Mutating a minibinder against bacterial Neuromedin U

A phenylalanine stands out on the β-sheet of the target, a bacterial protein annotated as Neuromedin U, with aliphatic side chains to one side of its ring and polar ones to the other. The binder has 70 residues and meets this sheet with one strand and two helices. Every structure and outcome here is computed, and none rests on a binding measurement.

Target sequence: MEKGTGSDNWSAGPAFVALQMKGPWVYGGLATHLWSYSGSDHEVNLTSLQPFINYNLEDGWYLTSNPVITANWSADNGNVWTVPIGGGFGRVFKVGKQPVNASLRAFYNVESPETGADWQLQFQIQFLFPK

Starting binder: EEIVVFLFQVGPDEEDIEKIFNELLEQVAKELKKDGGGDDSEDKLIRVQNLLQQMFPDQLAERRQQAQQQ

Computed backbone of the complex, before any changes:
């Protein structure tokens, strides 16, 4: 049963991303904004910001921080912002000849809606297919 | 090296984020091959690809979560 998904909304908005590499550092940010203009009964007015910074270590290890900061302008005052802080580490390594990433990140919401969790722990494994 | 991408999205939200990251990765690959021109470009591409692919599930999950909070 499908409940309250964004797939029923027609929305539009800009997306910007900037990235720079310098030595062992890779950093930048992603910013998007989305408005609904047709569709379901609720409105979307959402800003998403994801600053990111990675520091690359030896043997494929790296440190990382990339919190997703959101502002839901349709929410009541005091529930607009979700602001996590945190980060983690990971490693890119090969299984045979296939590059693979494994990483672990932890975040704490210094600002969040009343219904949001205070802590998050995120583990990822991803295959990196060259383009 | 500096890479900047601007896109404008229209339509259903979830498919657009995947398209954004795929297009961004293609642009990064093209720019690194032009500018790097050497052995380092593959390592740089893998590092950027890893970073971007780490963020894609974050963005998708956030959009789904926000749709459920109203």
């Amino acid at each position: 049963m499908e409940k309250g998904t964004g797939s029923d909304n027609w929305s539009a908005g800009p997306a910007f991303v900037a990235l720079q590499m310098k030595g062992p550092w890779v950093y930048g940010g992603l910013a998007t904004h989305l408005w609904s203009y047709s569709g379901s009964d609720h409105e979307v007015n959402l800003t998403s910001l994801q600053p990111f910074i990675n520091y690359n270590l030896e043997d494929g290890w790296y440190l990382t921080s990339n919190p997703v900061i959101t502002a839901n302008w349709s929410a009541d005052n005091g529930n607009v912002w979700t602001v996590p802080i945190g980060g983690g580490f990971g490693r890119v390594f090969k299984v045979g000849k296939q590059p693979v990433n494994a990483s672990l990140r932890a975040f704490y919401n210094v600002e969040s809606p009343e219904t949001g969790a205070d802590w998050q722990l995120q583990f990822q494994i991803q295959f990196l297919f060259p383009k | 090296e500096e890479i900047v991408v601007f896109l404008f999205q229209v339509g259903p939200d979830e498919e657009d984020i995947e398209k954004i990251f795929n297009e961004l990765l293609e642009q990064v690959a093209k720019e690194l091959k032009k500018d790097g021109g050497g052995d380092d470009s593959e390592d740089k591409l893998i590092r950027v690809q890893n970073l971007l692919q780490q963020m894609f599930p974050d963005q998708l999950a956030e959009r789904r979560q926000q749709a459920q909070q109203q």

Each step mutates the reference, meaning the best design so far, which at first is the starting binder.

Step 1. The mutations are E2D, near the N terminus, and Q53N and M55L in helix 2. E2 rests on target Q20, Q53 hydrogen-bonds to target Q126 and F127, and M55 lies against target L30, Q50 and F52. The predicted interface is plausibly as stable as before, and the reference stays. D2 adds a hydrogen bond to target Q20, N53 trades target F127 for L128, and L55 trades target L30 for N66. Gains and losses may cancel.

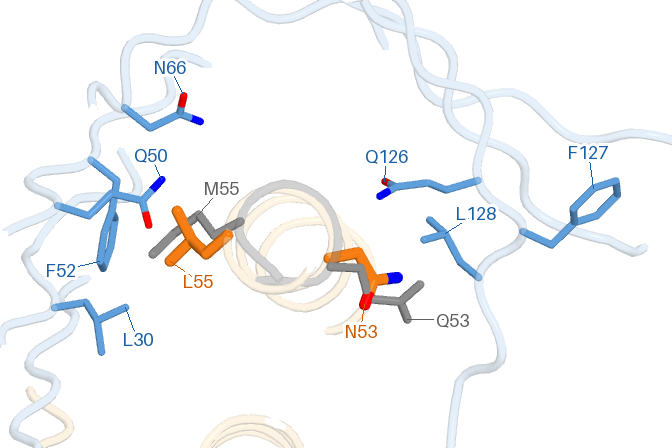
M55L and Q53N near target F52, Q126 and L128, with old side chains gray, new ones orange and target residues blue. The close-ups each come from a single predicted structure, whose polar contacts are dashed; the description keeps to bonds found in a majority of the models.

Step 2. F21W enlarges a helix 1 ring that sits on target L30. Judged against the reference, it confers no clear change in predicted binding and is not kept. W21 touches the same leucine, so the extra ring area seems to find no new partner.

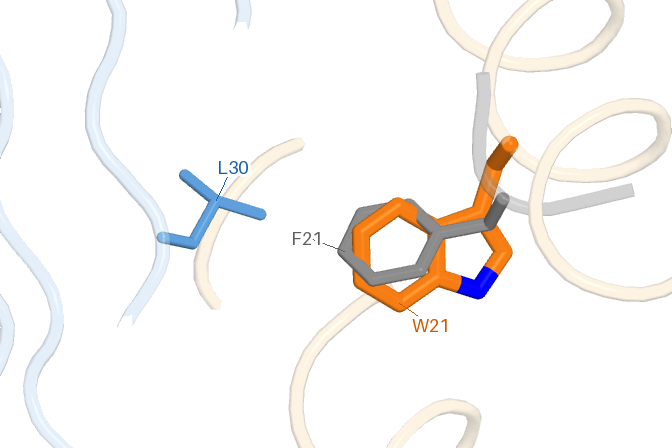
F21W beside target L30.

Step 3. E1S, Q53R, M55L and Q70N come together. E1 pairs its backbone with target M21, Q70 grazes target H42, and Q53 and M55 begin as in step 1. The set renders the modelled binder neither more nor less potent at binding, and is dropped. S1 and R53 keep their backbone hydrogen bonds, which need no particular side chain. N70 bonds to target E43 and N72, perhaps offsetting the contacts that R53 loses with target F127 and L55 with target L30.

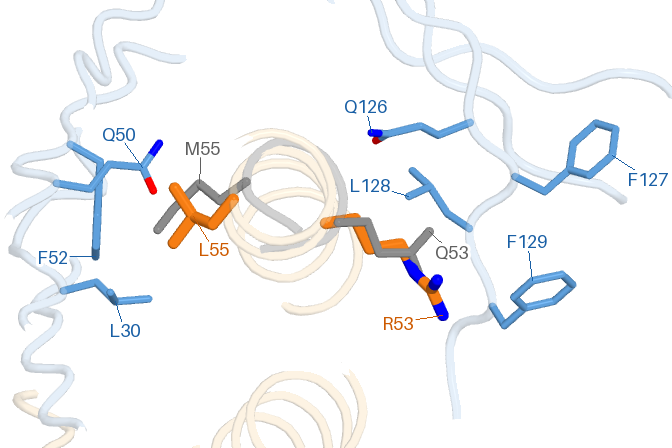
M55L and Q53R near target Q50, F52, Q126 and F127.

Step 4. V48S puts a hydroxyl in helix 2 where valine touches target L19 and M21. The variant's predicted affinity probably stays level with the reference, which stands. S48 only brushes the target, but binder L32 now reaches target M21 and binder R47 gains contacts, which may compensate.

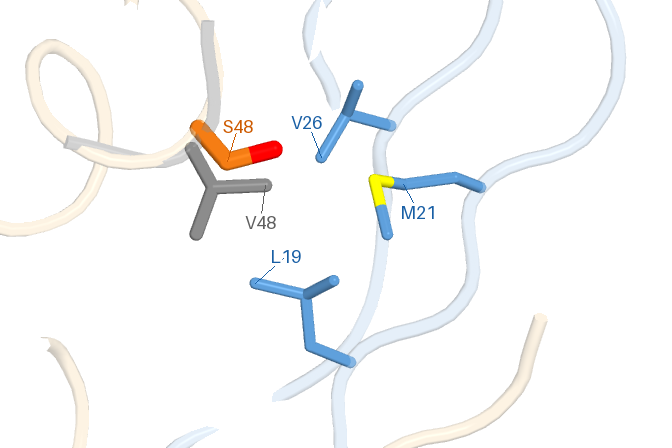
V48S near target L19, M21 and V26.

Step 5. E26D shortens a helix 1 acid lying against target K131, and A67L enlarges a helix 2 residue that skims target T5 and G6. The modelled interface is plausibly more stable, and this variant becomes the reference. D26 forms a salt bridge with target K131, and L67 settles on target V44. Charge pairing and added hydrophobic contact could each help, and their shares cannot be separated.

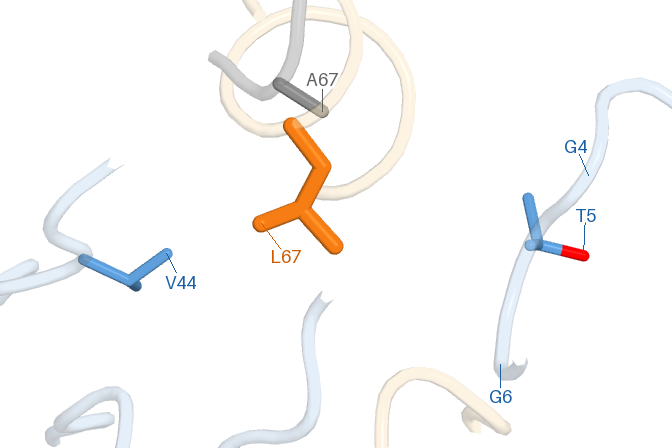
A67L with target G4, T5, G6 and V44.

Step 6. E1Y replaces a residue now only loosely near target L19, Q20 and M21, while R63D reverses a helix 2 charge beside target L34. The pair confers diminished predicted binding and is set aside. Y1 gains packing and a backbone bond with target M21, but D63 has no lasting contact, and binder Q54, D58 and E62 each lose a hydrogen bond. Another acid may unsettle this polar stretch of helix.

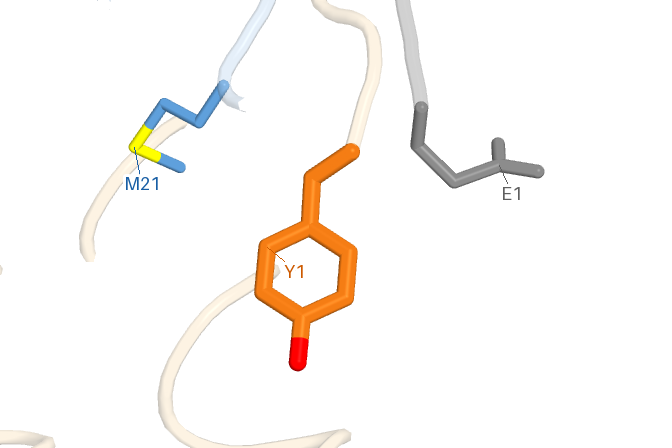
E1Y beside target M21.

Step 7. The mutations are N22W in helix 1, Q53H and, at the C terminus, Q70T. N22 hardly reaches target K131, Q53 bonds to target Q126 and F127, and Q70 rests on target H42. They render the binder less potent in predicted binding, so the reference holds. W22 and T70 make only glancing contact, and H53 meets target L128 without the bond to F127. Losing that bond is tolerated in steps 1 and 3, so the cost may lie with the largely unpartnered tryptophan or the shorter terminal side chain.

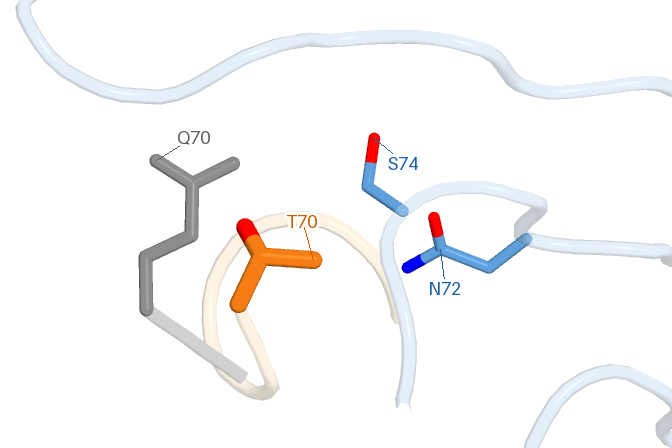
Q70T near target N72 and S74, with the old binder laid onto the new pose.

Step 8. Q54I and M55E alter the middle of helix 2. Q54 hydrogen-bonds to target Y62, T64, N66 and S103, and M55 covers target Q50 and F52. Predicted affinity probably sinks far below the reference, and both are discarded. No reliable bound arrangement emerges, so new contacts cannot be read. Isoleucine cannot make glutamine's side-chain hydrogen bonds, and glutamate would bring a charge against an aromatic ring; either could be responsible.

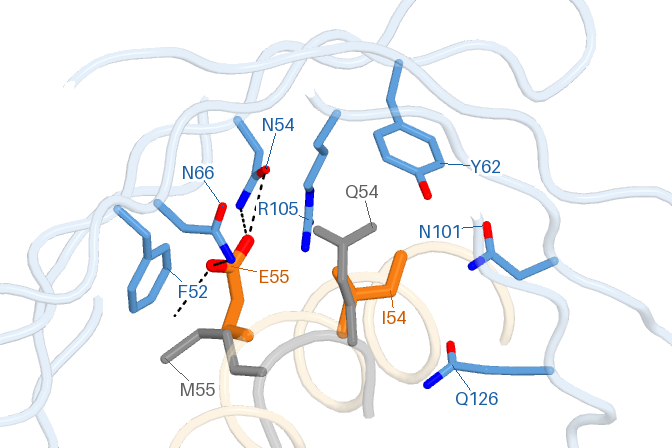
Q54I and M55E with target F52, Y62, N66 and R105.

Step 9. G11H, in the loop after the strand, joins R47V, Q53F and Q70S. G11 pairs its backbone with target S11, R47 in helix 2 bonds to target N56, and Q53 and Q70 begin as in step 7. The computed interface is plausibly far less stable, and the reference is unchanged. The binder cannot be placed with confidence. Losing glycine's flexibility or the polar groups on helix 2 might explain this.

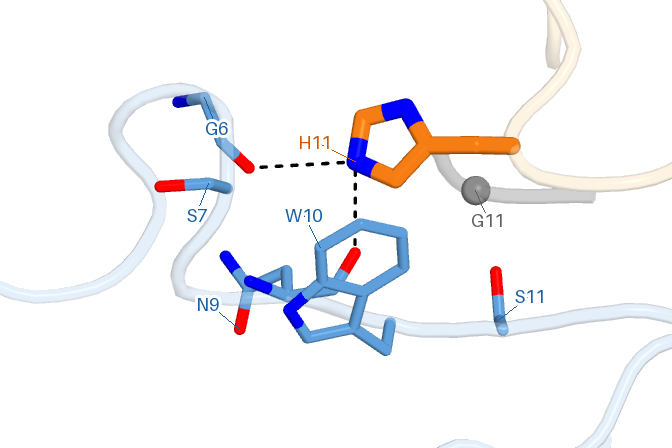
G11H near target N9, W10 and S11.

Step 10. L32I in helix 1 accompanies L51F and Q53N in helix 2. L32 grazes target M21, L51 sits on target V26 and F52, and Q53 bonds to target Q126 and F127. Judged against the reference, the trio confers diminished predicted binding and is not kept. I32 loses touch, F51 lies on target L19 and F52, and N53 behaves as in step 1. Since Q53N is tolerated there, the altered shape at binder position 32 or 51 is the likelier cause.

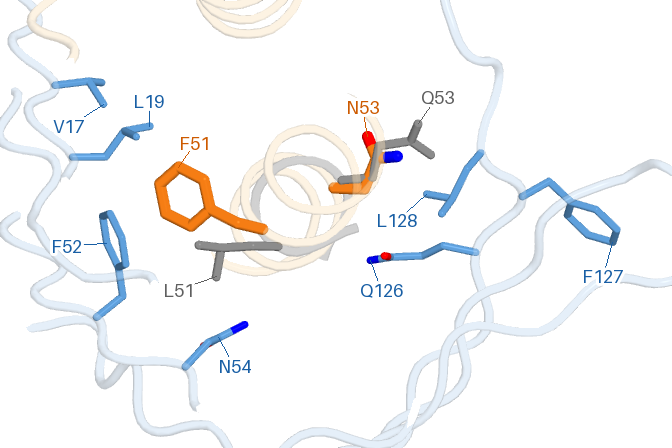
L51F and Q53N near target L19, F52, Q126 and L128.

Step 11. F8Q, in the strand, comes with L51F and R63I. F8 covers target A12, G13 and P14, L51 touches target V26 and F52, and R63 meets target L34. The set renders the modelled binder less potent at binding, and is dropped. F51 adds target N54 and I63 finds target L46 and S48, but Q8 keeps little contact and binder L7 loses its backbone bond to target A15. A loosened strand is one likely reason, and L51F may contribute.

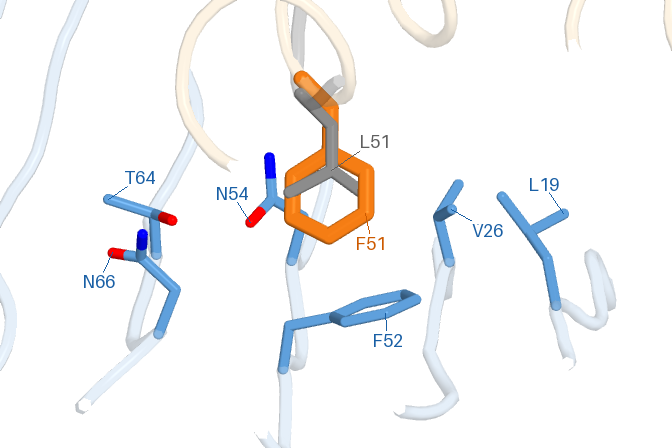
L51F among target V26, F52 and N54.

Step 12. R47S shortens an arginine that both leans on and hydrogen-bonds to target N56. Predicted affinity probably stays level with the reference, which keeps R47. Serine still bonds to target N56, suggesting that this contact needs neither length nor positive charge.

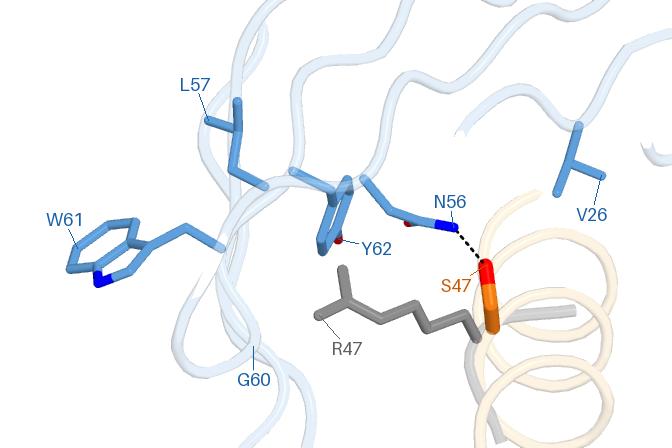
R47S near target N56, L57 and G60.

Step 13. N50A removes a helix 2 amide that bonds to target Y62 and N101 and touches target V92 and L128. The predicted interface is plausibly more stable, and A50 enters the reference. Alanine fits against target N101 and L128, while binder I46 gains contact with target V92. The amide's hydrogen bonds may not have repaid the cost of shedding water in this partly hydrophobic spot.

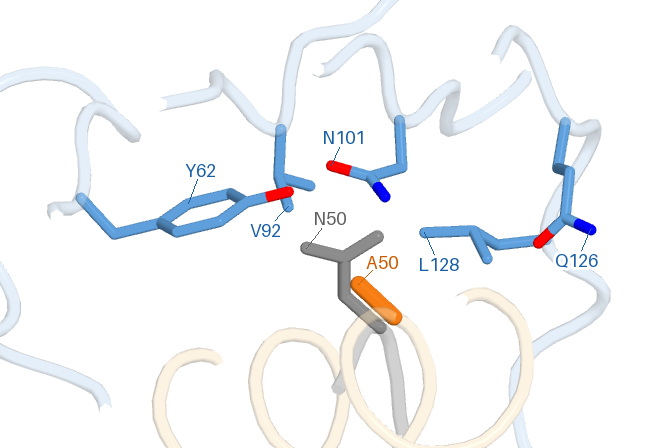
N50A among target Y62, V92, N101 and L128.

Step 14. R47Y, M55E, Q59M and Q66V run along helix 2. R47 bonds to target N56, L57 and W61, M55 touches target Q50, F52 and N66, Q59 bonds to target S48 and Q50, and Q66 to target N72 and T82. Together they confer greatly diminished predicted binding, and none is kept. Y47, M59 and V66 still touch the target but make no hydrogen bonds, and E55 bonds to target N66 while lying on F52. The lost polar contacts and a partly buried acid are both plausible causes.

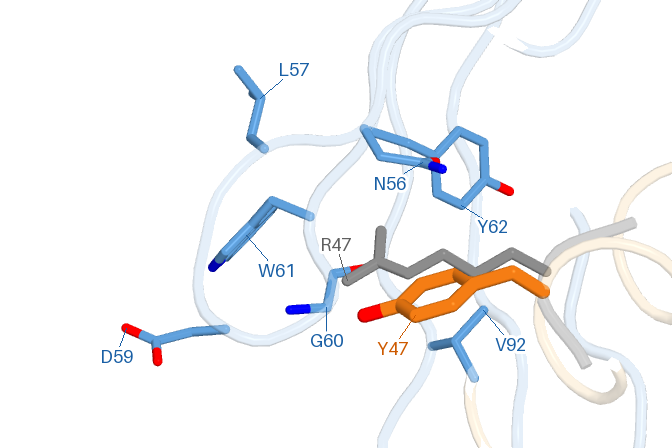
R47Y near target N56, G60 and V92.

Step 15. Q49M and L51M place two methionines in helix 2. Q49 bonds to the backbone of target F129, and L51 rests on target F52 and N54. The pair renders the binder less potent in predicted binding, so the reference stays. M49 lies along target L128, F129 and P130 without the hydrogen bond, M51 adds target V26, and binder I46 loses target V92 and L128. The new packing apparently fails to replace what is lost.

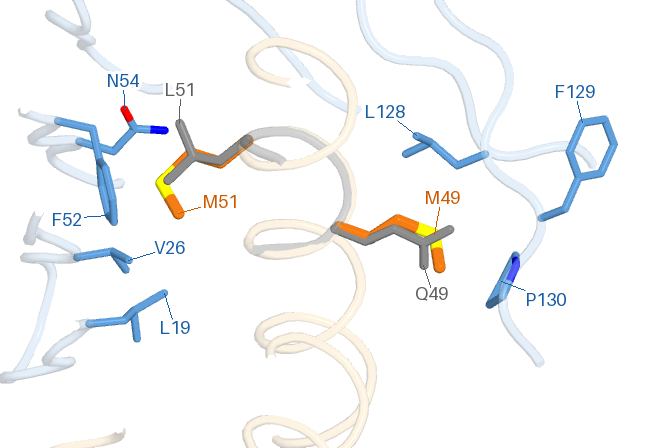
L51M and Q49M with target F52, N54, L128 and F129.

Step 16. L7V and F8L in the strand join P12A in the next loop and Q49E. L7 pairs with target A15, F8 covers target A12 to P14, P12 has no stable partner, and Q49 bonds to target F129. Predicted affinity probably rises above the reference, and all four are carried forward. The strand slides by two residues, so that V7 pairs with target V17, I3 pairs with target M21, and L8 rests on target F16. Binder A12 reaches target T32 and L34, while E49 keeps its bond and adds target L128. The new register may fit better, though no single mutation can be credited.

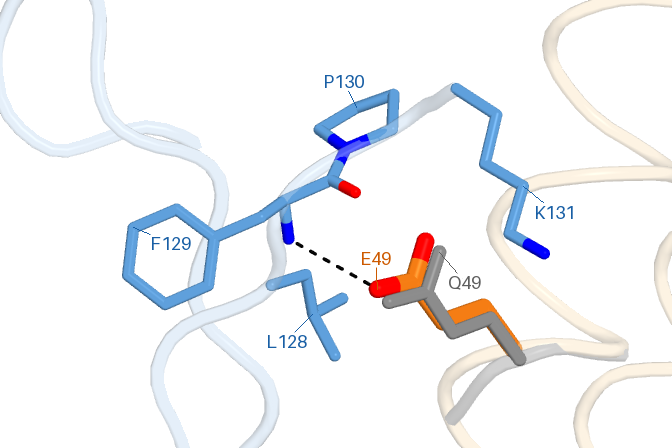
Q49E beside target L128, F129, P130 and K131.

Step 17. D43M, I46L and R47K sit early in helix 2. D43 has no regular contact, I46 touches target V92, P99, L128 and P130, and R47 bonds to target N56, L57 and W61. The modelled interface is plausibly more stable, and this variant becomes the reference. M43 reaches target G60 and V92, and L46 keeps the same partners. K47 retains the bonds to the backbone of target L57 and W61 and adds packing against target Y62 and V92. Fuller nonpolar cover around that valine may explain the gain.

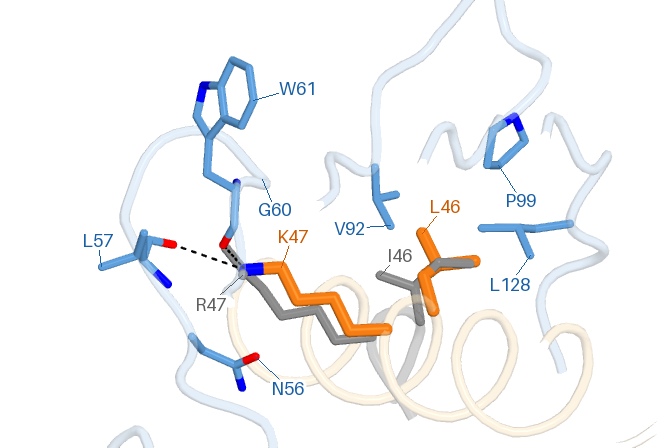
R47K and I46L near target N56, W61, V92 and L128.

Step 18. G11S, F21L and M55L are combined. G11 now pairs with target G13, F21 sits on target L30, and M55 on target Q50 and F52. Judged against the reference, they confer greatly diminished predicted binding and are discarded. S11 loses the backbone bond and L21 leaves target L30, while L55 keeps both partners. With M55L tolerated in steps 1 and 3, suspicion falls on the loss of the flexible glycine or the aromatic ring.

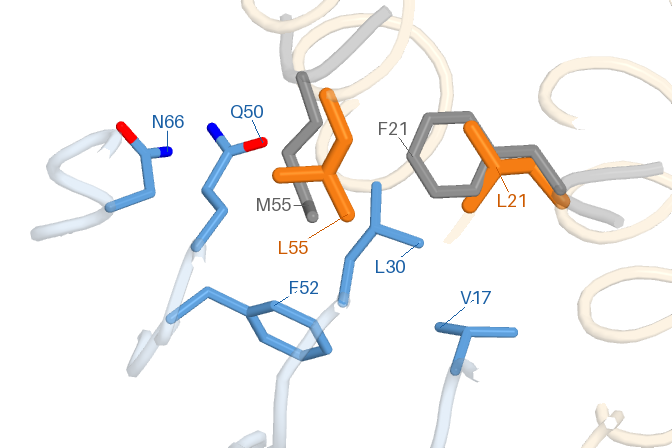
M55L and F21L with target V17, L30, Q50 and F52.

The best design overall comes from step 17 and carries L7V, F8L, P12A, E26D, D43M, I46L, R47K, Q49E, N50A and A67L. It is predicted to bind far better than the starting binder, with a confidently modelled interface.

Final binder: EEIVVFVLQVGADEEDIEKIFNELLDQVAKELKKDGGGDDSEMKLLKVEALLQQMFPDQLAERRQQLQQQ

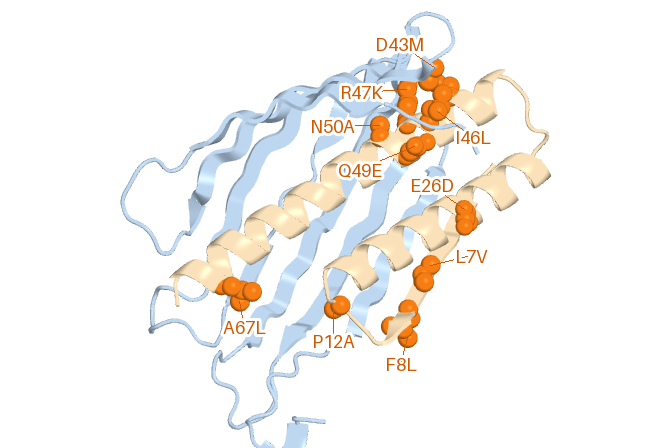
The whole final complex, with the target pale blue, the binder pale orange and side chains that differ from the start as orange spheres.

The predictions favor a binder strand whose backbone pairs with target A15, V17, L19 and M21, followed by a loop with glycine at position 11. On helix 1 they favor an aromatic residue at 21 against target L30 and an aspartate at 26 facing target K131.

Along helix 2, the favored side chains follow the chemistry of the sheet. Nonpolar residues at binder positions 43 and 46 cover target V92, and alanine at 50 is the only gain traced to a single mutation. Binder positions 47 and 49 suit side chains able to hydrogen-bond, while leucine at 51 and methionine or leucine at 55 cover target F52. Binder Q54, D58, Q59, E62 and Q66 meet the polar patch, with D58 opposite target R105, and binder L67 rests on target V44.

The predictions disfavor acids at binder positions 55 and 63, nonpolar replacements for the hydrogen-bonding glutamines, and changes to binder G11 or L51. Each of these cautions is inferred from mutations made in combination.